# Fitting a minibinder to an IS3 family transposase

The surface this binder covers is mostly helical, a mix of charged side chains and exposed hydrophobic ones. It belongs to an IS3 family transposase from Thermodesulfovibrio thiophilus, and the sequence may represent just one domain. Every structure and binding outcome described here is computed, not measured.

Target: MLTGRHKYAISTNLLEKRVTVSKPNEVWVSDITYIKTREGFIYLTTVMDLYNREIVGHSRSNSLTAIDTTIKALRNACIKRRPYTGLIFHSDRGVQYACNDFRKLLNSYGSKQSMSGKGNCYDNAVCESFFKTLKRELLYLKKGGYKSRVEAKREIFEYIECFYNSKRLHSARGYNSPREYLERYYRGYFKCA

Starting binder: MKEEIKELAKKVIEELEGTPKVAIVELAKSMLIKLEDDDEDDVDYLSDKDMKRILKQFKKALQ

Backbone model:
């Protein structure tokens, strides 16, 4: 989301060097995109766990307020995963991530905020990966586009939860879906205990 | 069908959270988050096809 004209402080980029993740809930990345419907735009906010590439939280909203976008997506992710302190939350410098309400919520979970720097190639690739997949696999295949905001919200929810997280195979994750890759982590955990 | 998904999702979480069956627990949590959202803009939740598929998955997991 292009939001570089605001007065809020900018957090340091904690991902400026390559970060190797070895377990769930070490690094989450987040971004906002807009999706056109015949009734106007909706806004999709996602939170992705870099470990298994799962979308662990998401919001589909009619507005760009932080409450409806970043705050809602973060709350939903934390309900699902209950992360420990020290999680790195990475985003762009957009006002929805920089505002006081979002920072307060993030700090209440004990998480560290990270924001992309200008010209950082790693940040660009990570932030764009899921939305490019969504566009290629769902949005561009929708003949005639979406008739309504409700239709778009429903189909995007179904794509994320019923296909992308549950069934979509990722070569970089040993041809597992995000949730299968997560399950393998916890099966190994219990066996070693 | 919404109420049945809610009830089974709660059972899946109650019975299976803390086990290695994290995939079905995460799906159950995602369904509750969606179905308990009071956002009046979201009057249409899931297709009947997907709701039936999810119900089948929950029932199988609870066997």
């Amino acid at each position: 989301m292009l939001t570089g004209r605001h007065k809020y402080a900018i957090s340091t980029n904690l991902l400026e060097k390559r970060v190797t993740v070895s377990k769930p809930n070490e690094v989450w990345v987040s971004d906002i995109t807009y999706i056109k419907t015949r009734e106007g735009f909706i806004y999709l906010t996602t939170v992705m766990d870099l470990y298994n590439r799962e979308i662990v939280g998401h919001s589909r909203s009619n507005s760009l307020t932080a409450i409806d976008t970043t705050i809602k997506a973060l709350r939903n992710a934390c309900i699902k995963r209950r992360p420990y302190t020290g999680l790195i939350f990475h985003s762009d410098r957009g006002v929805q991530y920089a505002c006081n309400d979002f920072r307060k919520l993030l700090n209440s979970y004990g998480s560290k905020q990270s924001m992309s720097g200008k010209g950082n190639c790693y940040d660009n690739a990570v932030c764009e990966s899921f939305f490019k997949t969504l566009k290629r696999e769902l949005l561009y295949l929708k003949k005639g586009g979406y008739k309504s905001r409700v239709e778009a919200k429903r189909e995007i929810f179904e794509y994320i939860e019923c296909f992308y997280n549950s069934k979509r195979l990722h070569s970089a994750r040993g041809y597992n879906s995000p949730r299968e890759y997560l399950e393998r982590y916890y099966r190994g955990y219990f066996k070693c205990a | 069908m919404k109420e049945e998904i809610k009830e089974l999702a709660k059972k899946v979480i109650e019975e299976l959270e803390g086990t290695p069956k994290v995939a079905i627990v995460e799906l159950a949590k995602s369904m509750l988050i969606k179905l308990e959202d009071d956002d009046e803009d979201d009057v249409d939740y899931l297709s009947d096809k997907d709701m039936k598929r999810i119900l089948k998955q929950f029932k199988k997991a609870l066997q």

The binder has 63 residues in three helices and their connecting loops. Each mutant is made from the best design so far and compared with it. Changes always refer to the binder.

## Helix 2 and its flanking loops

Problem: L27, in helix 2, grazes target E161 and R179, while loop residue D42 has no lasting contact. What do L27Y and D42N do together?

Solution: The mutant ranks far lower, cannot be placed reliably on the target, and is dropped. Tyrosine may be too bulky here, but D42N could also be responsible.

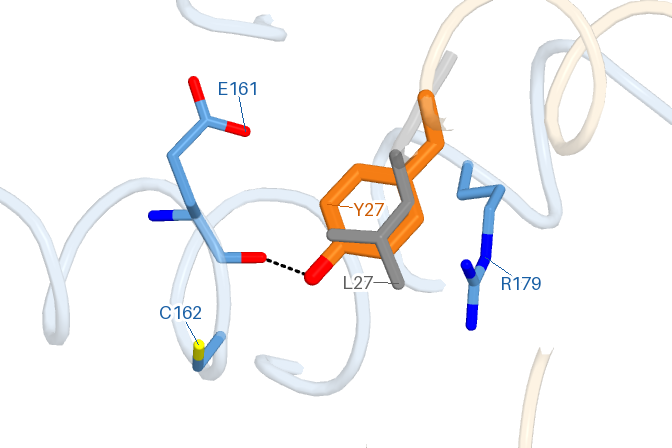
L27Y beside target E161, C162 and R179, with the old side chain gray, the new one orange and target residues blue. These views use one predicted model apiece and draw its polar contacts as dashes; only those that persist from model to model count as bonds in the text.

Problem: In helix 2, V22 rests against target L182, E183 and Y186, and I33 against target N76 and I79. How does V22E with I33K fare?

Solution: The pair is expected to reduce affinity sharply and is discarded. No dependable binding mode emerges. Both changes put charge into largely hydrophobic contacts, where shedding water is probably costly.

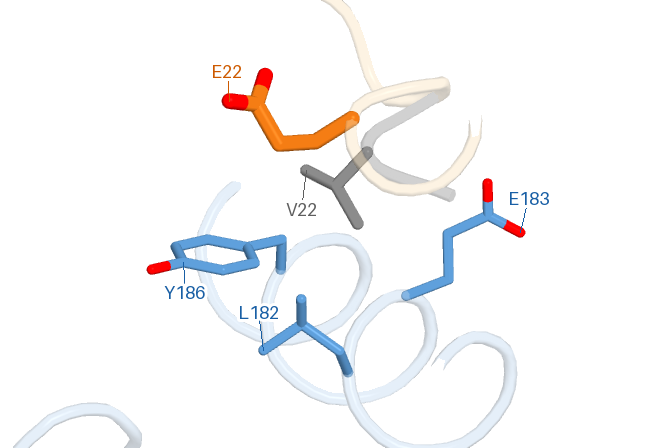
V22E, overlaid on the earlier design's pose, with target L182, E183 and Y186.

Problem: Loop residues T19 and D41 lie at the margins, T19 brushing target F190 and D41 brushing target N62 and K153. What follows from T19V and D41E?

Solution: These modest changes are expected to hurt badly and are not kept. The binder's placement becomes uncertain, which such faint contacts do not explain.

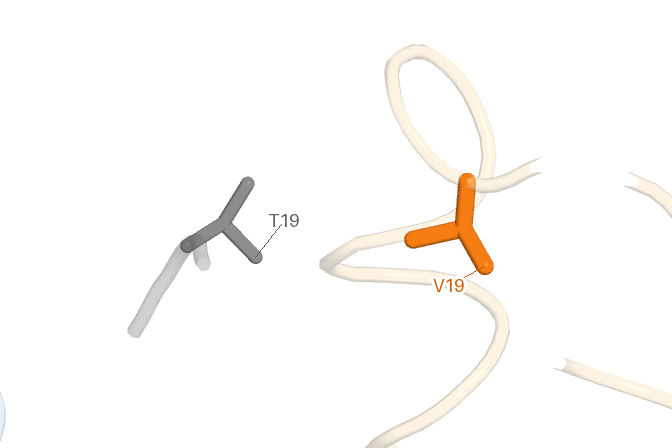
T19V, overlaid on the earlier design's pose, with no target residue near enough to draw.

Problem: Loop residue L46 lies against target F157 and E158, and I54 in helix 3 just reaches target C162. What is the effect of L46Y with I54V?

Solution: This mutant ranks much lower and is set aside, with no trustworthy pose. The tyrosine ring may crowd the target, or the smaller valine may loosen the binder's own core.

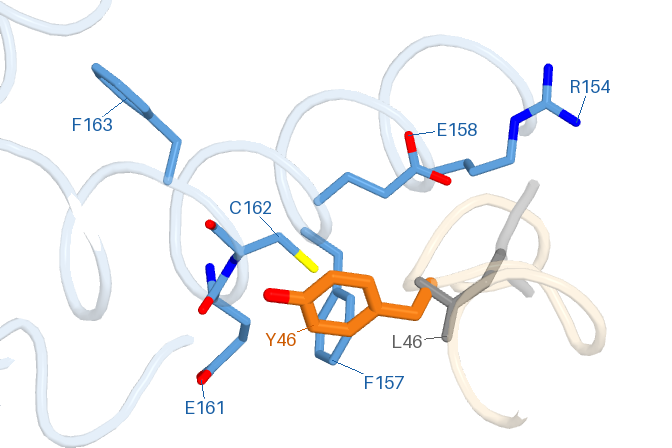
L46Y, overlaid on the earlier design's pose, with target residues including F157, E158 and C162.

Problem: S30, midway along helix 2, hydrogen bonds to target K80, E161 and R179. What happens with S30R alone?

Solution: Predicted affinity drops steeply, so serine stays. The mutant finds no convincing position on the target. A small hydroxyl probably suits this enclosed polar site, whereas arginine needs room and brings positive charge toward K80 and R179.

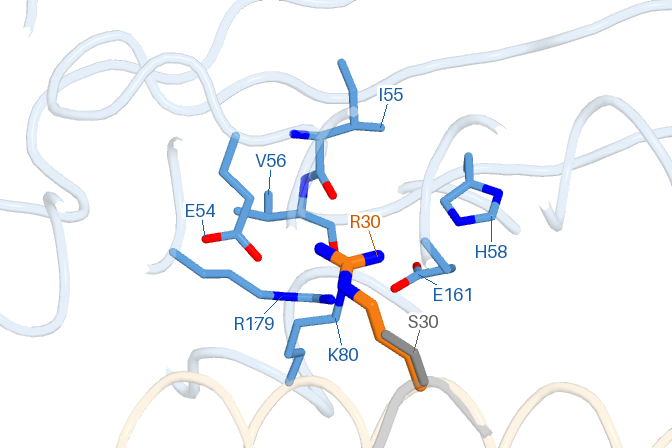
S30R, overlaid on the earlier design's pose, with target residues including K80, E161 and R179.

Problem: E26, in helix 2, forms salt bridges with target R81 and R179, touches K80 and sits near the similarly charged E54. Loop residue D37 pairs with target K72. How do E26Y and D37Q compare?

Solution: They are expected to hurt greatly and are rejected. Y26 lies against target K80, R81, R179 and L182, and Q37 hydrogen bonds to target N76. These contacts apparently cannot replace the lost salt bridges, though the cost of each change is unknown.

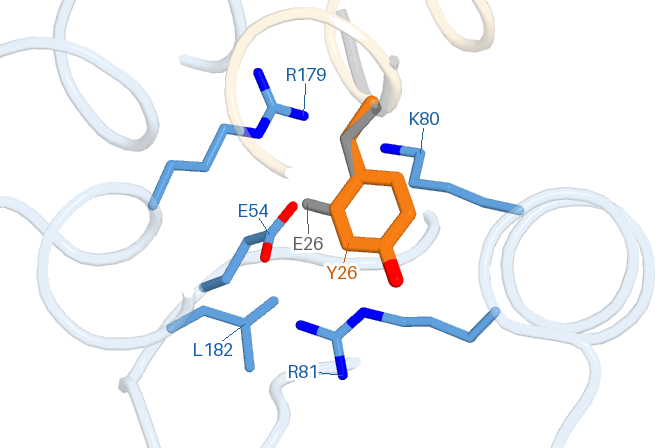
E26Y with target E54, K80, R81, R179 and L182.

## Helix 3 and the far end of helix 2

Problem: Loop residue D44 skims target V150 and R154. D50, in helix 3, touches target C162 and the likewise negative E158. What comes of D44N and D50T?

Solution: The mutant ranks higher and becomes the best design so far, carrying both changes forward. T50 touches and hydrogen bonds to target E158, while N44 has no persistent contact. Relief of repulsion at E158 is a plausible reason, but neither change is tested alone.

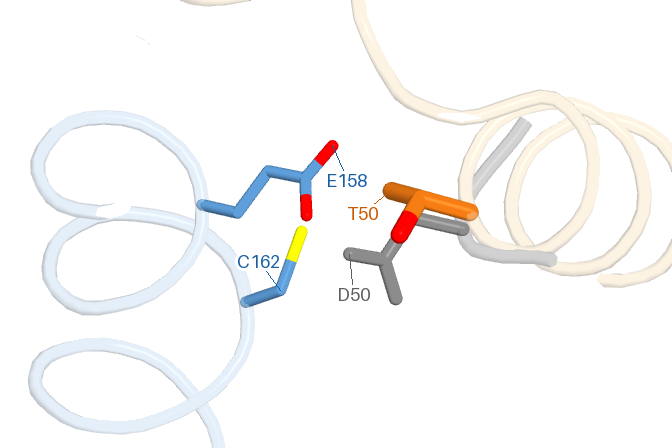
D50T with target E158 and C162.

Problem: K34, in helix 2, leans on target F157 with its positive charge near target R60. What does the reversal K34E do?

Solution: Expected affinity is essentially unchanged, and K34 stays. E34 keeps the F157 contact and forms a salt bridge with R60. Elsewhere, binder E26 trades target K80 for R179 as a salt bridge partner and leaves L182, while binder Y45 gains target K153 and binder V43 loses target V150. These shifts may offset the new charge pair.

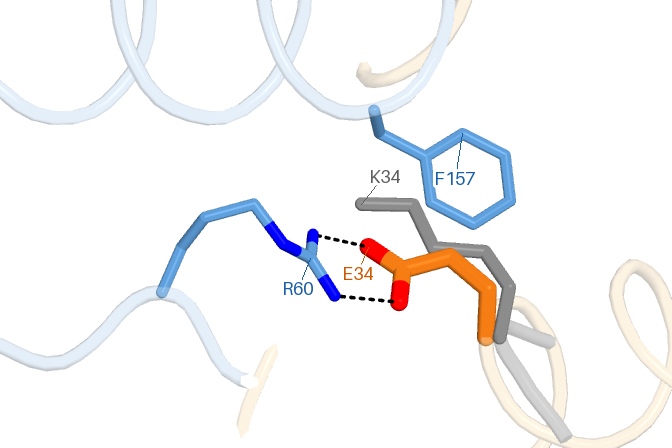
K34E with target R60 and F157.

Problem: K29, in helix 2, lies along target K80 and hydrogen bonds to its backbone, and K34 still sits by target F157 and R60. What about K29Q with K34M?

Solution: The ranking holds about level, so neither is adopted. Q29 touches K80 without the hydrogen bond, and M34 keeps F157. Binder E17 gains a salt bridge with target R82, binder E26 again switches from K80 to R179, and binder A23 loses target E183. At position 34, a flexible chain reaching F157 may matter more than charge.

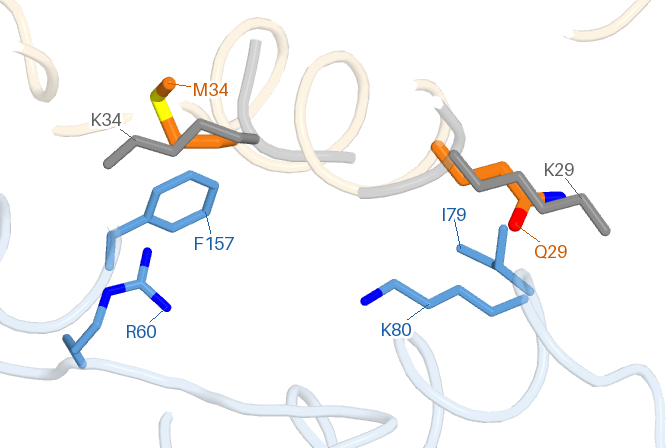
K34M and K29Q with target R60, I79, K80 and F157.

Problem: T50, in helix 3, now hydrogen bonds to target E158. How does T50Y fare?

Solution: It is expected neither to help nor to hurt, and threonine remains. Y50 lies against target E158 and C162 without the hydrogen bond, and binder V43 loses target V150. Since both neutral residues serve, avoiding negative charge may count for more than that particular bond.

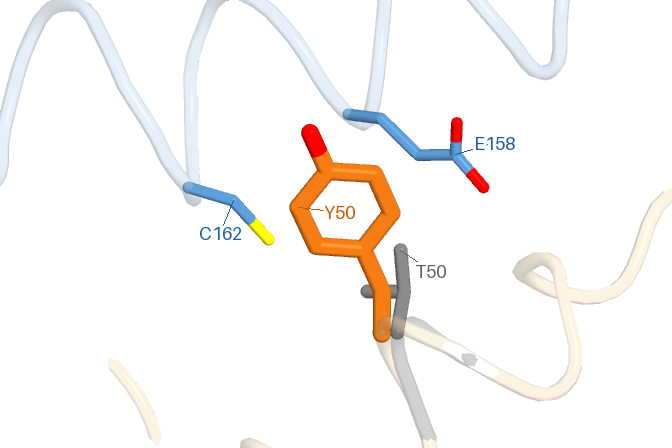
T50Y with target E158 and C162.

## The middle of the interface

Problem: S30 in helix 2 hydrogen bonds to target K80, E161 and R179, and loop residue L46 meets target F157 and E158. What results from S30A with L46H?

Solution: The mutant ranks far lower and is abandoned, with no credible placement. Alanine, like arginine, lacks the hydroxyl that seems to suit position 30. Histidine also puts a polar ring in place of leucine, so either change could be the cause.

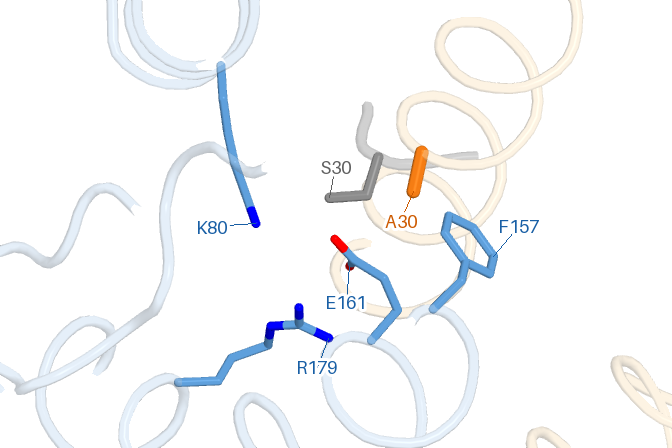
S30A with target K80, F157, E161 and R179.

Problem: M31, in helix 2, sits against target F157 and E161. What does M31F do?

Solution: It is expected to enhance affinity, and the mutant becomes the best design so far. F31 contacts target F157 and C162, and its rigid ring probably fills this hydrophobic patch better than flexible methionine. Meanwhile, binder E26 shifts a salt bridge from target K80 to R179, binder K29 nears the positive target R82, and binder L46 loses target E158.

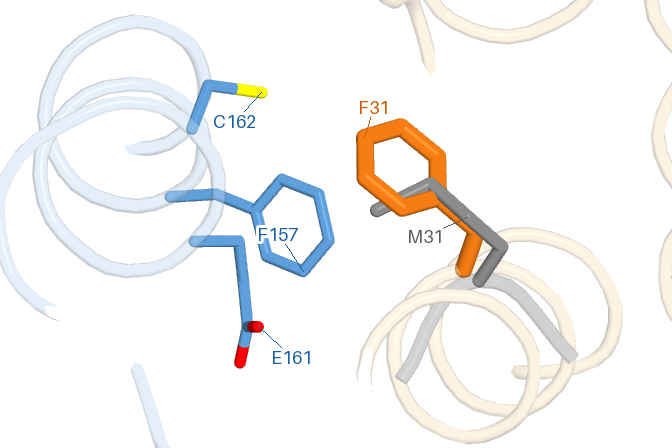
M31F with target F157, E161 and C162.

Problem: In the loops, T19 grazes target F190 and L46 rests on target F157. What happens when T19V joins L46F?

Solution: A large loss of affinity is predicted, and both are discarded. The pose is unreliable. Every ring tried at position 46 accompanies a steep fall, suggesting that leucine's shape fits best. Yet each comes with another change, and T19V also appears in an earlier low-ranking mutant.

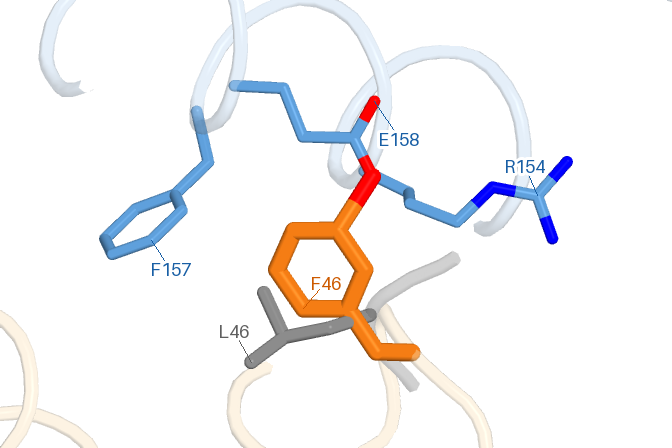
L46F, overlaid on the earlier design's pose, with target R154, F157 and E158.

## Helix 1 and the rim

Problem: K6, in helix 1, makes no sustained contact with the target. What is the effect of K6I?

Solution: The mutant ranks about the same and is not carried forward. I6 makes no lasting contact either, so this position probably lies too far away to matter much.

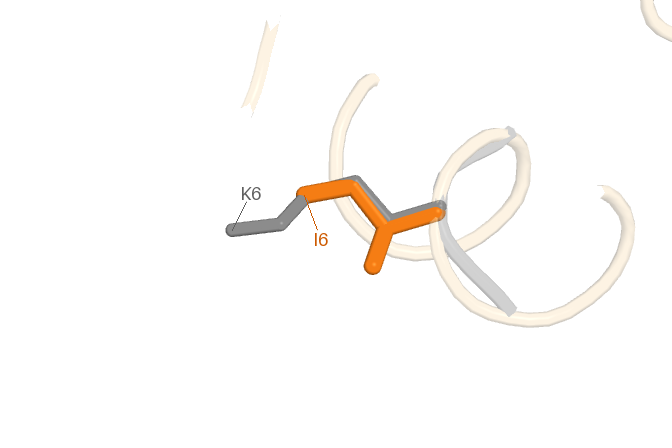
K6I, with no target residue near enough to draw.

Problem: V22, in helix 2, nestles against target L182, E183 and Y186, and its backbone hydrogen bonds to E183. Loop residue D37 pairs with target K72. How do V22F and D37N fare?

Solution: Together they are expected to hurt, so neither is kept. F22 contacts target Y186 and F190 but leaves L182 and E183, and N37 has no stable partner. Binder L27 gains contact with target R179, and binder D41 hydrogen bonds to target N62. A poorer fit at 22, the lost salt bridge, or both may explain the decline.

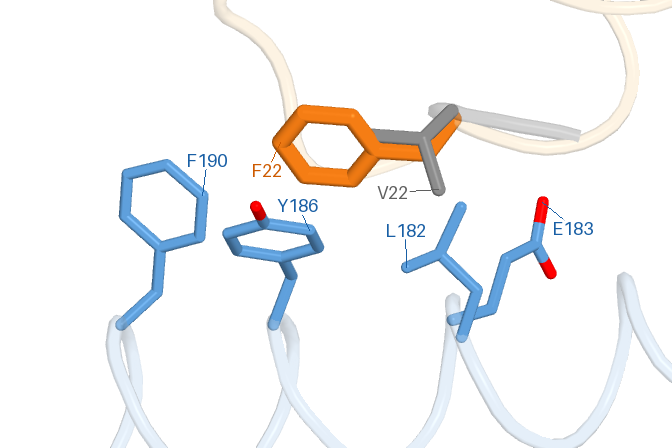
V22F with target L182, E183, Y186 and F190.

Problem: P20, in the loop before helix 2, lies against target F190. What does P20M bring?

Solution: Predicted affinity hardly moves, and proline stays. M20 touches target R187 instead, and binder A23 loses contact with target R179. One peripheral contact seems about as useful as the other.

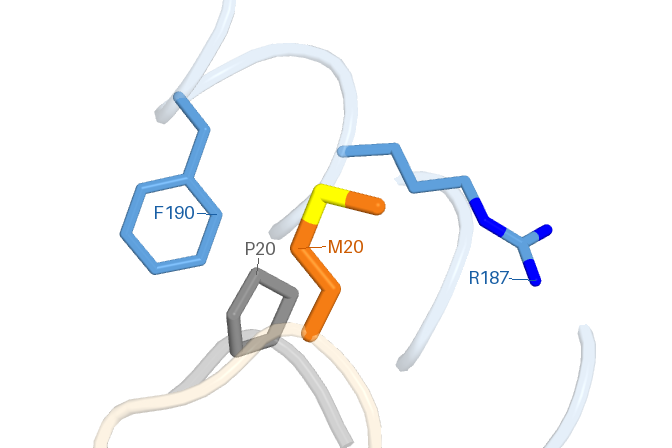
P20M with target R187 and F190.

Problem: Loop residue Y45 only brushes target R154. How does Y45I compare?

Solution: It ranks much the same, so tyrosine is retained. I45 brushes R154 just as lightly, suggesting that the ring adds little to the interface.

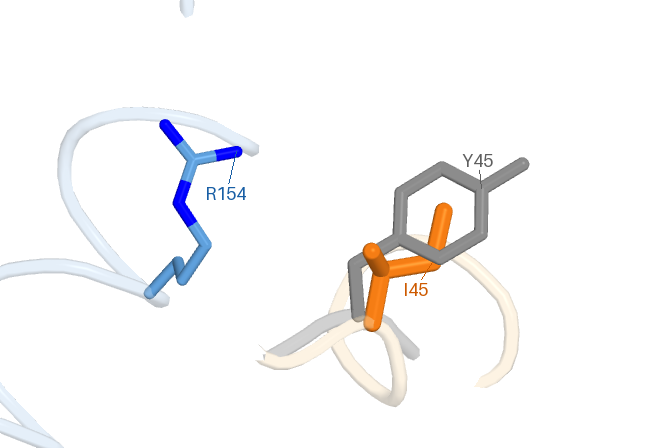
Y45I with target R154.

## The whole interface

The best design overall carries M31F, D44N and D50T. It ranks far higher than the start, and its interface is predicted with confidence.

Final binder: MKEEIKELAKKVIEELEGTPKVAIVELAKSFLIKLEDDDEDDVNYLSDKTMKRILKQFKKALQ

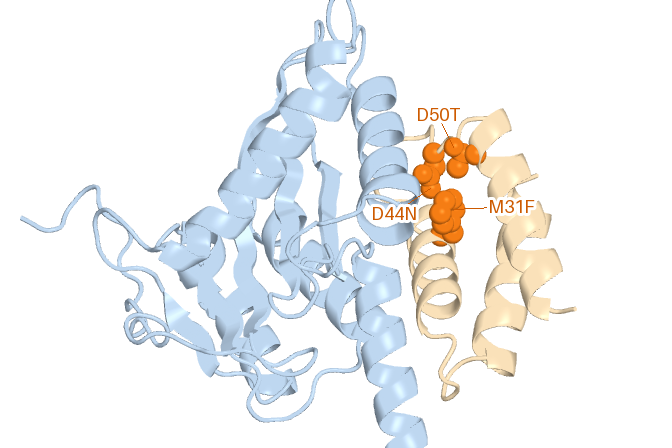
The final complex, with the target pale blue, the binder pale orange and the side chains that differ from the start as orange spheres.

## What this target wants from a binder

The predictions favor an interface carried mainly by helix 2. The clearest evidence, from single changes, supports a small hydroxyl at binder position 30, among target K80, E161 and R179, and an aromatic ring at 31, against target F157 and C162. Arginine at 30 is to be avoided.

Paired changes give less certain support to compact hydrophobic residues: binder V22 against target L182 and Y186, I33 against I79, and L46 against F157. They also favor acids at binder position 26, facing target R81 and R179, and at 37, facing target K72. Beside target E158, binder position 50 appears to prefer a neutral residue, although that gain cannot be separated from D44N. Positions 6, 20, 29, 34 and 45 tolerate the substitutions tried, without a predicted benefit.

The predictions argue for caution with charge at 22 or 33, rings at 22, 27 or 46, valine at 19, and removal of the acids that meet the target's basic residues.